# Minibinder replacements against a DUF3795 domain-containing protein

The target is a DUF3795 domain-containing protein.

Target sequence: MEEALIAPCGMNCSLCINYQSMKEDLKKKGFRRQYCPGCIPRGENCTHMGDQCELLAKGSVRFCFECKAFPCKRLKALDKRYRTKYHMSMIENLEFIRDNSIDLFLKKEEEKWRCPECGGVICCHNGLCLNCNLDTLRKNKKYRWNEE

Starting binder: MSREERRRRELLRLIARAAARLLNKYIHQAQDNDEVQDVLYFADQAEKLSIRFAERVYRRLAEAVEQARRQYRRDLEEAGSQ

This is the structural model for those sequences.
């Protein structure tokens, strides 16, 4: 799990369905989802928070805890959605990195999100290992698939 | 392909890219929204753009943006007002 996949807002992009879909090239299997290489690897400033946050729009901070307003209202809203729906807290991730290190955080994340079957990374958006649970993913009605 | 058809296709591609850029502001609100994700997927398929494909993106744009905006507003209210 690479350091560059941890976004300034505390999102772990390695857990994201769009990132994992790209990594597994699921479009070749008919999955209808846009690919994303992660917030930092794509080399563009944040579009989600960046229109209301100059620090993120300009890439002036590596992590949001470097901002004196941390945690701001927009980060709290993002965190609440992920904590309640996807069992991942941006604010807890950021606090762990601040109080410990990015290296310790990555080790913790690799254990926490490890697929017990293949050692891959579990997706936070659905709780599935996309390598082992592809049939379950195909049957989930919230996702769309081409017919072949 | 006619010159008029080529110009229409290019215009619709530009609209699709703008739609994708706008929708990506709400990407976290739209993770489980198959309609928004479908619009984003079709916009990302630039080399496969056709009049039918671009019309699908255009027709669904306003609905997708409003769905994502409503959810983002709810997220902010829950985090900021409580």
């Amino acid at each position: 799990m690479e350091e560059a996949l941890i976004a300034p807002c505390g999102m772990n992009c390695s857990l994201c369905i769009n990132y994992q879909s790209m990594k597994e090239d699921l479009k070749k299997k008919g999955f209808r989802r846009q690919y994303c290489p992660g917030c930092i690897p794509r080399g563009e400033n944040c579009t989600h928070m960046g229109d209301q946050c100059e620090l993120l729009a300009k890439g002036s901070v590596r992590f949001c805890f470097e901002c004196k307003a941390f945690p701001c209202k927009r980060l709290k809203a993002l965190d609440k959605r992920y904590r309640t729906k996807y069992h991942m807290s941006m604010i807890e991730n950021l606090e762990f990195i601040r109080d410990n290190s990015i290296d310790l955080f990555l080790k913790k994340e690799e254990e926490k999100w490890r697929c017990p079957e293949c050692g891959g990374v579990i997706c936070c958006h659905n709780g599935l290992c996309l390598n082992c649970n592809l049939d379950t993913l195909r049957k989930n009605k919230k996702y769309r698939w081409n017919e072949e | 392909m006619s010159r008029e058809e080529r110009r229409r296709r290019e215009l619709l591609r530009l609209i699709a890219r703008a739609a994708a850029r706008l929708l990506n502001k709400y990407i976290h609100q739209a993770q489980d929204n198959d309609e928004v994700q479908d619009v984003l997927y079709f916009a990302d398929q630039a080399e496969k753009l056709s009049i039918r494909f671009a019309e699908r993106v255009y027709r669904r744009l306003a609905e997708a943006v409003e769905q994502a905006r409503r959810q983002y507003r709810r997220d902010l209210e829950e985090a900021g007002s409580q």

All structures and binding effects described here are computed predictions, and none has been measured.

## Y41Q and L76R

The binder's Tyr41, in helix 2, lies against target Lys27, Arg32 and Arg33 and hydrogen-bonds to Asn146. Its Leu76, in helix 3, rests on target Lys73 and Arg74.

In the prediction, this mutant looks like a far worse binder than the starting design, which remains the running best. It has no reliable bound position. Glutamine may be too small to cover what the ring covers, and arginine brings positive charge to a positive patch, but the two effects cannot be separated.

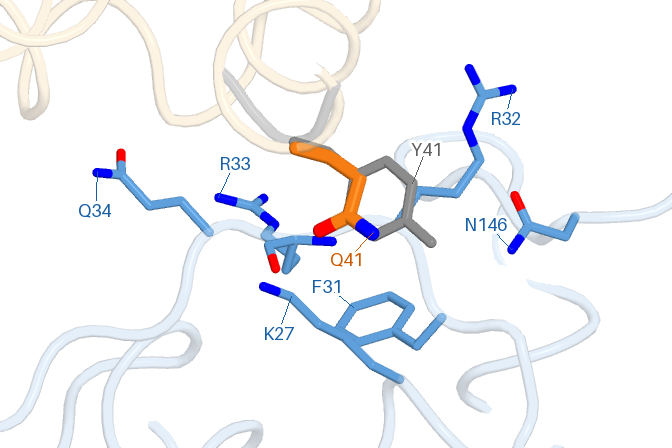
Y41Q beside target Lys27, Arg32, Arg33 and Asn146, with the old side chain gray, the new one orange and target residues blue. Each close-up shows one of several predicted models, with close polar atoms joined by dashes; the description keeps to bonds found in a majority of the models.

## D32Y and D75Q

Binder Asp32, in the loop after helix 1, hydrogen-bonds to target Tyr86, forms a salt bridge with Lys142 and packs against both. Binder Asp75, in helix 3, pairs with target Arg81.

Modeling suggests that with D32Y and D75Q the binder loses much of its affinity, and neither is kept. The model cannot place the mutant with confidence, plausibly because two acidic partners of a basic surface are gone.

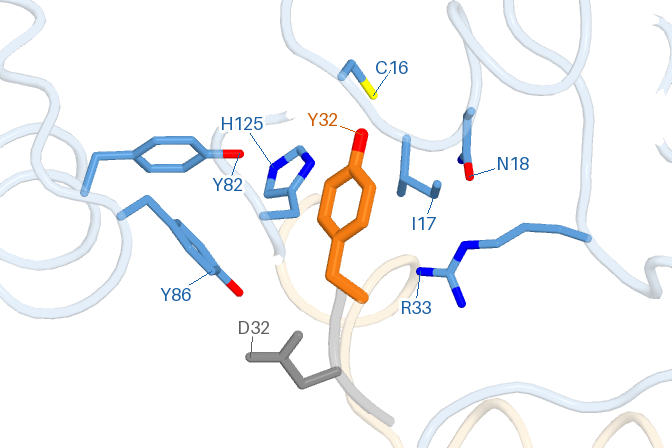
D32Y with target Arg33, Tyr82, Tyr86 and His125.

## F42Y, D75G, E78M and A79G

In helix 2, binder Phe42 touches target Arg32. In helix 3, binder Asp75 pairs with target Arg81, Glu78 meets target Lys80, and Ala79 sits against target Lys76 and Ala77.

Under these replacements, the interface is expected to become much weaker, so the running best stands. No dependable complex emerges. Two glycines could loosen the end of helix 3 just as two negative charges disappear, though no single replacement can be blamed.

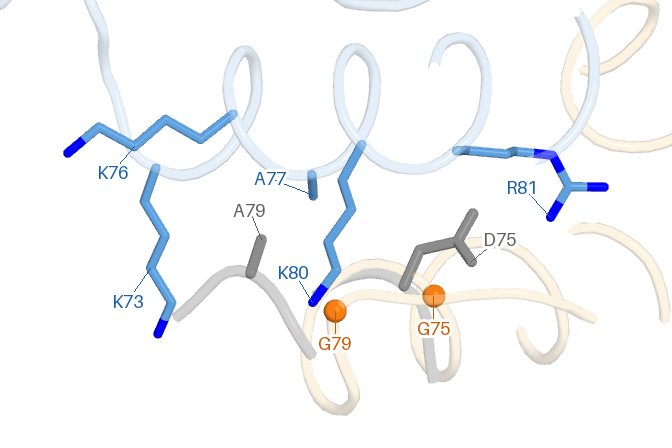
A79G and D75G near target Lys76, Ala77, Lys80 and Arg81.

## Q31H, E35Q, Q37M and D75R

The binder's loop residue Gln31 hydrogen-bonds to target Arg33 through both backbone and side chain, and touches His125. In binder helix 2, Glu35 grazes target Arg144 and Gln37 hydrogen-bonds to target Arg33. Binder Asp75 pairs with target Arg81.

For this set, predicted binding gets far worse, and the mutant is dropped. Its contacts are uncertain. Disturbed hydrogen bonding around target Arg33 and a charge reversal opposite Arg81 are both possible causes.

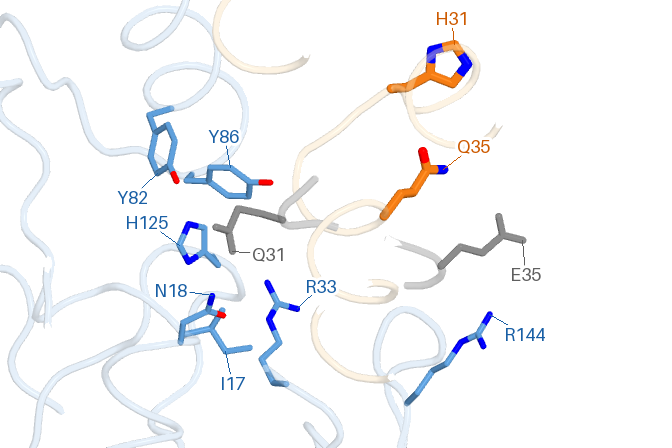
Q31H and E35Q, overlaid on the earlier design's pose, with target Arg33, His125 and Arg144.

## D75N and L76W

These neighbors in binder helix 3 face basic residues: Asp75 forms a salt bridge with target Arg81, and Leu76 lies along target Lys73 and Arg74.

The modeled mutant looks like a much poorer binder than the running best and is set aside. It has no convincing docked arrangement. Asparagine keeps the shape of aspartate without its charge, while tryptophan may be too large for the leucine's place; either could matter.

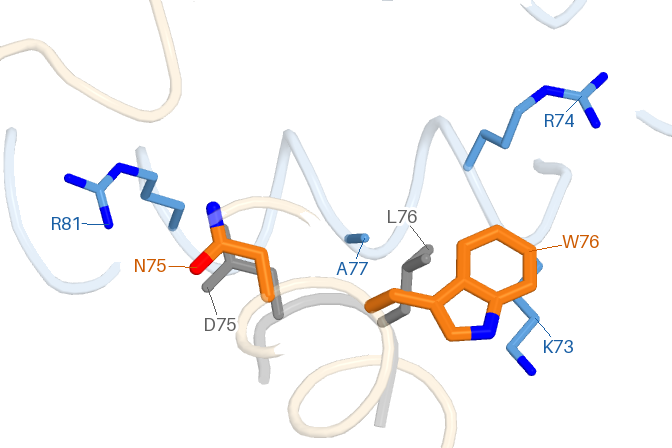
L76W and D75N with target Lys73, Arg74, Ala77 and Arg81.

## Q37Y

Binder Gln37, in helix 2, both packs against and hydrogen-bonds to target Arg33.

Modeling suggests a large loss of affinity with Q37Y, which is not carried forward. Where the tyrosine would sit is unclear. This replacement suffices for the loss, perhaps because a rigid ring cannot fit beside the arginine as a slim, flexible amide does.

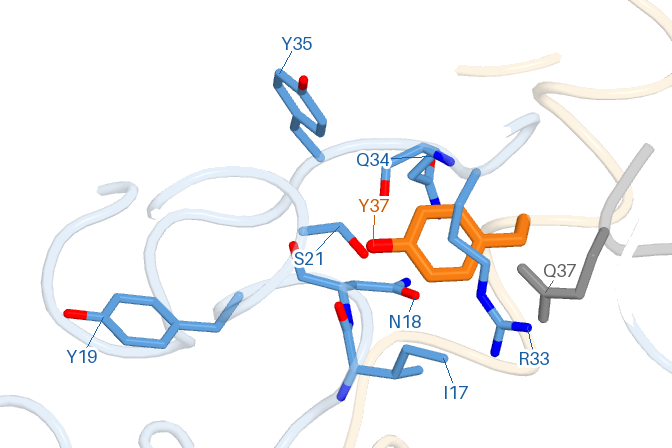
Q37Y, overlaid on the earlier design's pose, near target Asn18, Arg33 and Gln34.

## D32Y

Here the replacement of binder Asp32, which contacts target Tyr86 and Lys142, is made alone.

Under D32Y, the interface is predicted to become far weaker, and the aspartate stays. No bound geometry can be trusted. D32Y therefore does not need D75Q to do harm, and the likely cause is lost charge, added bulk in the loop, or both.

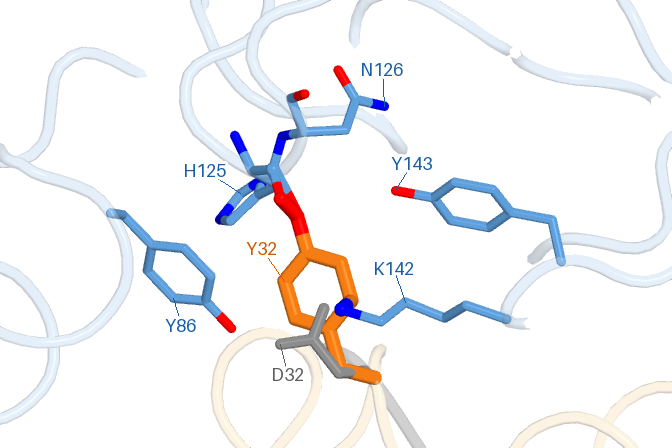
D32Y with target Tyr86, His125, Lys142 and Tyr143.

## D38L

Binder Asp38, in helix 2, forms salt bridges with target Arg32 and Arg144 and also packs against the latter.

When it comes to D38L, computed binding gets much worse, and the running best is unchanged. The mutant finds no well-defined place on the target. Leucine probably leaves the two arginines without the negative charge they share.

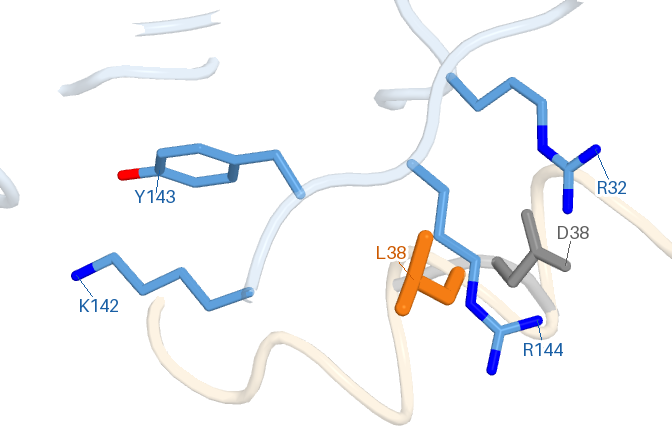
D38L, overlaid on the earlier design's pose, with target Arg32 and Arg144.

## L40N

Binder Leu40, in helix 2, leans on target Gln34.

The L40N mutant looks, by prediction, like a far worse binder than the running best and is discarded. Its binding mode is unresolved. The one lost contact hardly explains so large an effect; asparagine's poor fit to helices may contribute.

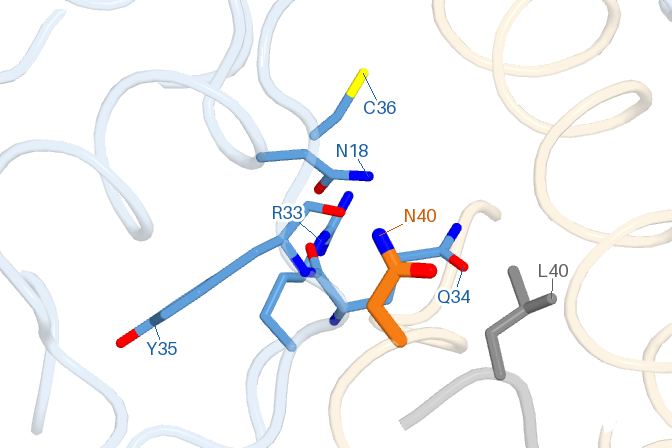
L40N, overlaid on the earlier design's pose, beside target Arg33, Gln34 and Tyr35.

## I27F and Q31A

Both positions lie in the binder's loop after helix 1. Ile27 only brushes target Asn18 and Gln34, whereas Gln31 hydrogen-bonds to target Arg33 and touches His125.

Modeling indicates that affinity falls sharply with this pair, so neither is retained. The complex is too uncertain to read contacts from. Alanine cannot make glutamine's side-chain hydrogen bond, and phenylalanine might crowd the loop.

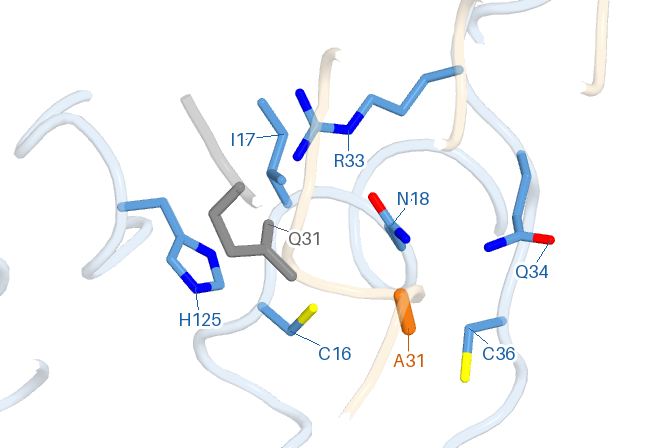
Q31A, overlaid on the earlier design's pose, with target Asn18, Arg33 and His125.

## D32F

Phenylalanine takes the place of binder Asp32, the loop partner of target Tyr86 and Lys142.

Under D32F, the interface is expected to weaken greatly, and the running best holds. The model gives no secure placement. Since tyrosine fares similarly, its hydroxyl is unlikely to be the problem: both replacements trade a small acid for a large neutral ring.

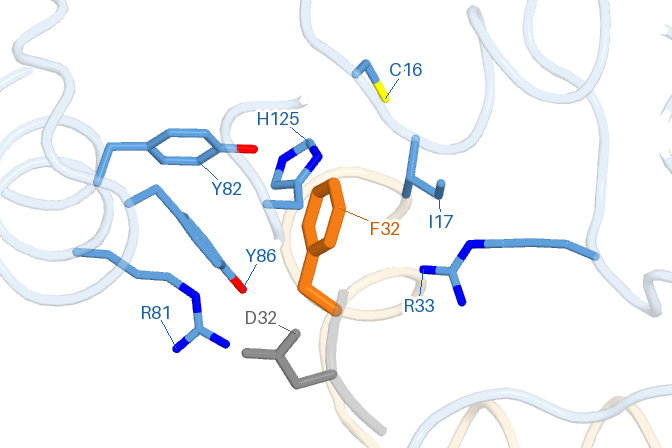
D32F with target Arg33, Tyr82, Tyr86 and His125.

## L40V, R60L, L76R and A79L

Binder Leu40 touches target Gln34. In binder helix 3, Arg60 sits near the like charge of target Arg144, Leu76 meets target Lys73 and Arg74, and Ala79 meets target Lys76 and Ala77.

With these four, predicted binding gets far worse, and all are dropped. No credible pose results. Any relief of repulsion from R60L is apparently outweighed. Both mutants containing L76R fare badly, but neither isolates it.

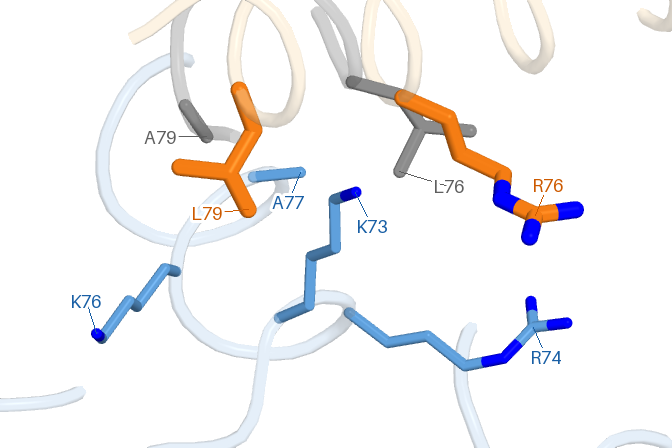
A79L and L76R against target Lys73, Arg74, Lys76 and Ala77.

## Q29L, Q31S, Q71E and D75N

In the binder's loop, Gln29 lightly touches target His48 and Arg81, and Gln31 engages target Arg33 and His125. In helix 3, binder Gln71 packs against target Arg81, with which binder Asp75 forms a salt bridge.

This mutant looks like a much weaker binder than the running best in the model and is not adopted. Its position on the target is uncertain. Shortening Gln31 and neutralizing Asp75 are plausible causes, although the other replacements may share the blame.

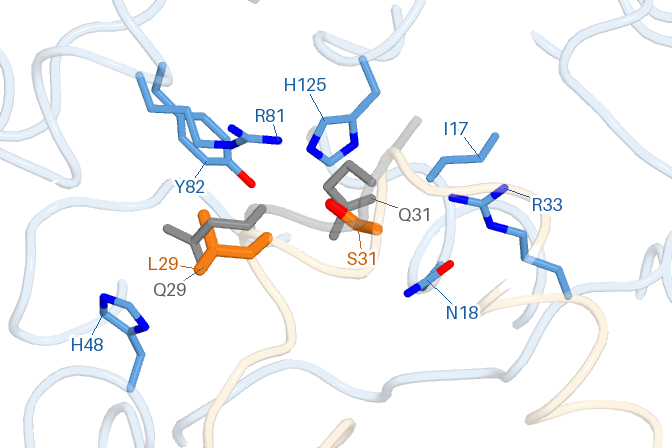
Q31S and Q29L with target Arg33, His48, Arg81 and His125.

## Q29H, D34E, I51L and Q82N

Binder Gln29 makes glancing contact with target His48 and Arg81. Binder Asp34, in helix 2, lies against target Lys142 and Arg144 and pairs with the arginine's charge. The binder's Ile51, in helix 3, and terminal Gln82 have no lasting target contact.

Modeling suggests that the binder gains affinity, and all four replacements enter the running best. His29 packs against target Ala77 and Leu78 and makes a backbone hydrogen bond to Arg81. Binder Glu34 forms a salt bridge with target Arg33 and touches Lys142 and Tyr143. Binder Leu51 and Asn82 stay off the interface.

Elsewhere in the binder, Gln31 gains a hydrogen bond to target Asn18, Asp32 exchanges target Lys142 for a salt bridge with Lys85, and Tyr72 shifts from target His48 to Arg74. Fuller loop packing and the longer acid's reach may explain the gain, but neither is tested alone.

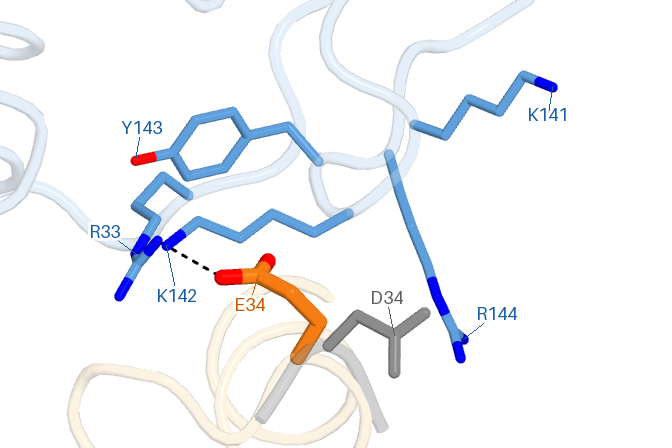
D34E among target Arg33, Lys142, Tyr143 and Arg144.

## H28G and E34K

The binder's loop residue His28 nestles against target His48, Leu78 and Tyr82. Its Glu34 pairs with target Arg33 and touches Lys142 and Tyr143.

Under H28G and E34K, the interface is predicted to become much weaker, and neither is kept. The model no longer settles on a complex. Glycine removes the ring's packing and lysine reverses a charge among basic residues, so either could be responsible.

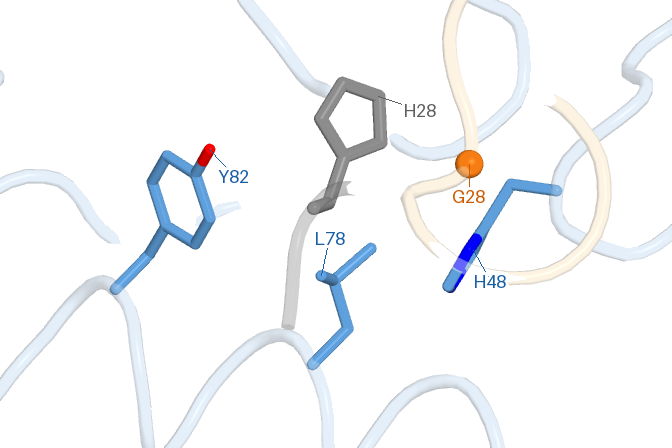
H28G, overlaid on the earlier design's pose, with target His48, Leu78 and Tyr82.

## D38E

Binder Asp38 bridges target Arg32 and Arg144 from helix 2, packing only against Arg144.

As for D38E, predicted binding gets better, and the mutant becomes the running best. Glu38 keeps both salt bridges and now packs against target Arg32 as well. Taken with D38L, this suggests that the position needs negative charge and that an extra methylene improves the fit.

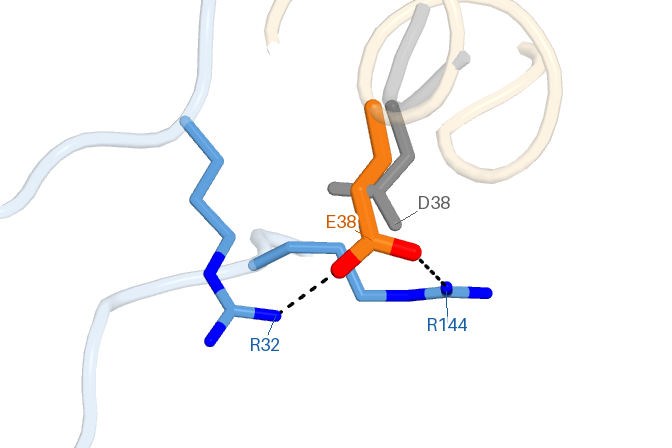
D38E with target Arg32 and Arg144.

## Q45N and Q71I

Binder Gln45, in the loop after helix 2, has no persistent target contact. Binder Gln71, in helix 3, lies against target Arg81.

In the prediction, this mutant looks like a better binder than the running best, and both replacements are kept. Asn45 remains off the interface, and Ile71 only skims target Arg81. In binder helix 1, Leu23 now touches target Gln34, while Asn24 gains a hydrogen bond to target Arg42 and a backbone hydrogen bond to Thr47. Binder His29 loses its packing against target Ala77 and Leu78 and its hydrogen bond to Arg81.

The replaced residues' own contacts do not explain the gain, which may reflect a shift in how the binder sits.

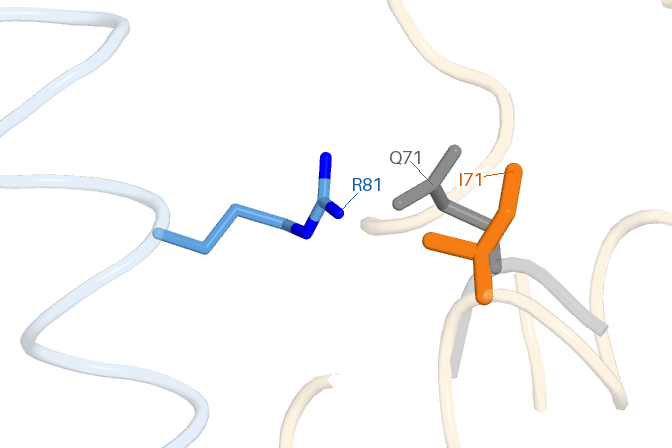
Q71I beside target Arg81.

## What the predictions favor

The overall best design carries Q29H, D34E, D38E, Q45N, I51L, Q71I and Q82N. It is predicted to bind far better than the start, with a confidently modeled interface.

Final binder: MSREERRRRELLRLIARAAARLLNKYIHHAQDNEEVQEVLYFADNAEKLSLRFAERVYRRLAEAVEQARRIYRRDLEEAGSN

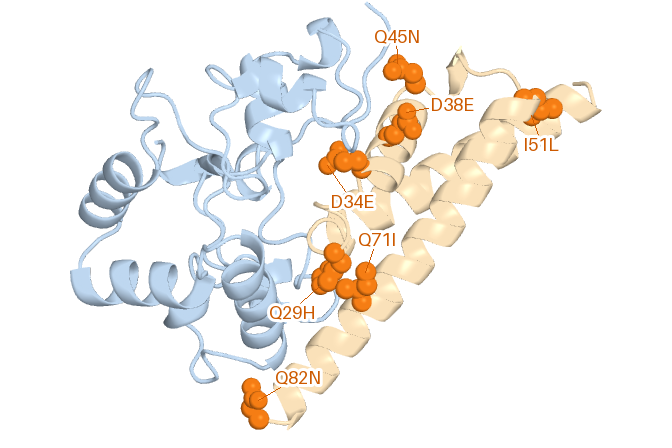
The whole final complex, with the target pale blue, the binder pale orange and side chains that differ from the start as orange spheres.

The predictions favor acidic side chains facing this arginine- and lysine-rich surface. The clearest case is binder position 38, between target Arg32 and Arg144, where glutamate does better than aspartate and leucine far worse. Binder Asp32, Glu34, Asp44 and Asp75 pair with target Lys85, Arg33, Lys27 and Arg81, respectively. Every mutant lacking Asp75 fares badly, though each has other replacements too. Target Asp51 is the exception in charge, met by binder Arg21 and Lys25.

Around these pairs, the modeled interface uses amides at binder Asn24, Gln31 and Gln37, the last two against target Arg33. Rings supply packing: binder His28 against target His48, Leu78 and Tyr82, and binder Tyr41 across target Lys27, Arg32 and Arg33. The binder's nonpolar Leu76 and Ala79 cover the target helix from Lys73 to Ala77.

Single replacements argue against aromatic rings at binder position 32, tyrosine at 37, leucine at 38 and asparagine at 40. With less certainty, the combined mutants argue against new positive charge at 34, 75 or 76, and against trimming the side chains at 28, 31 or 41.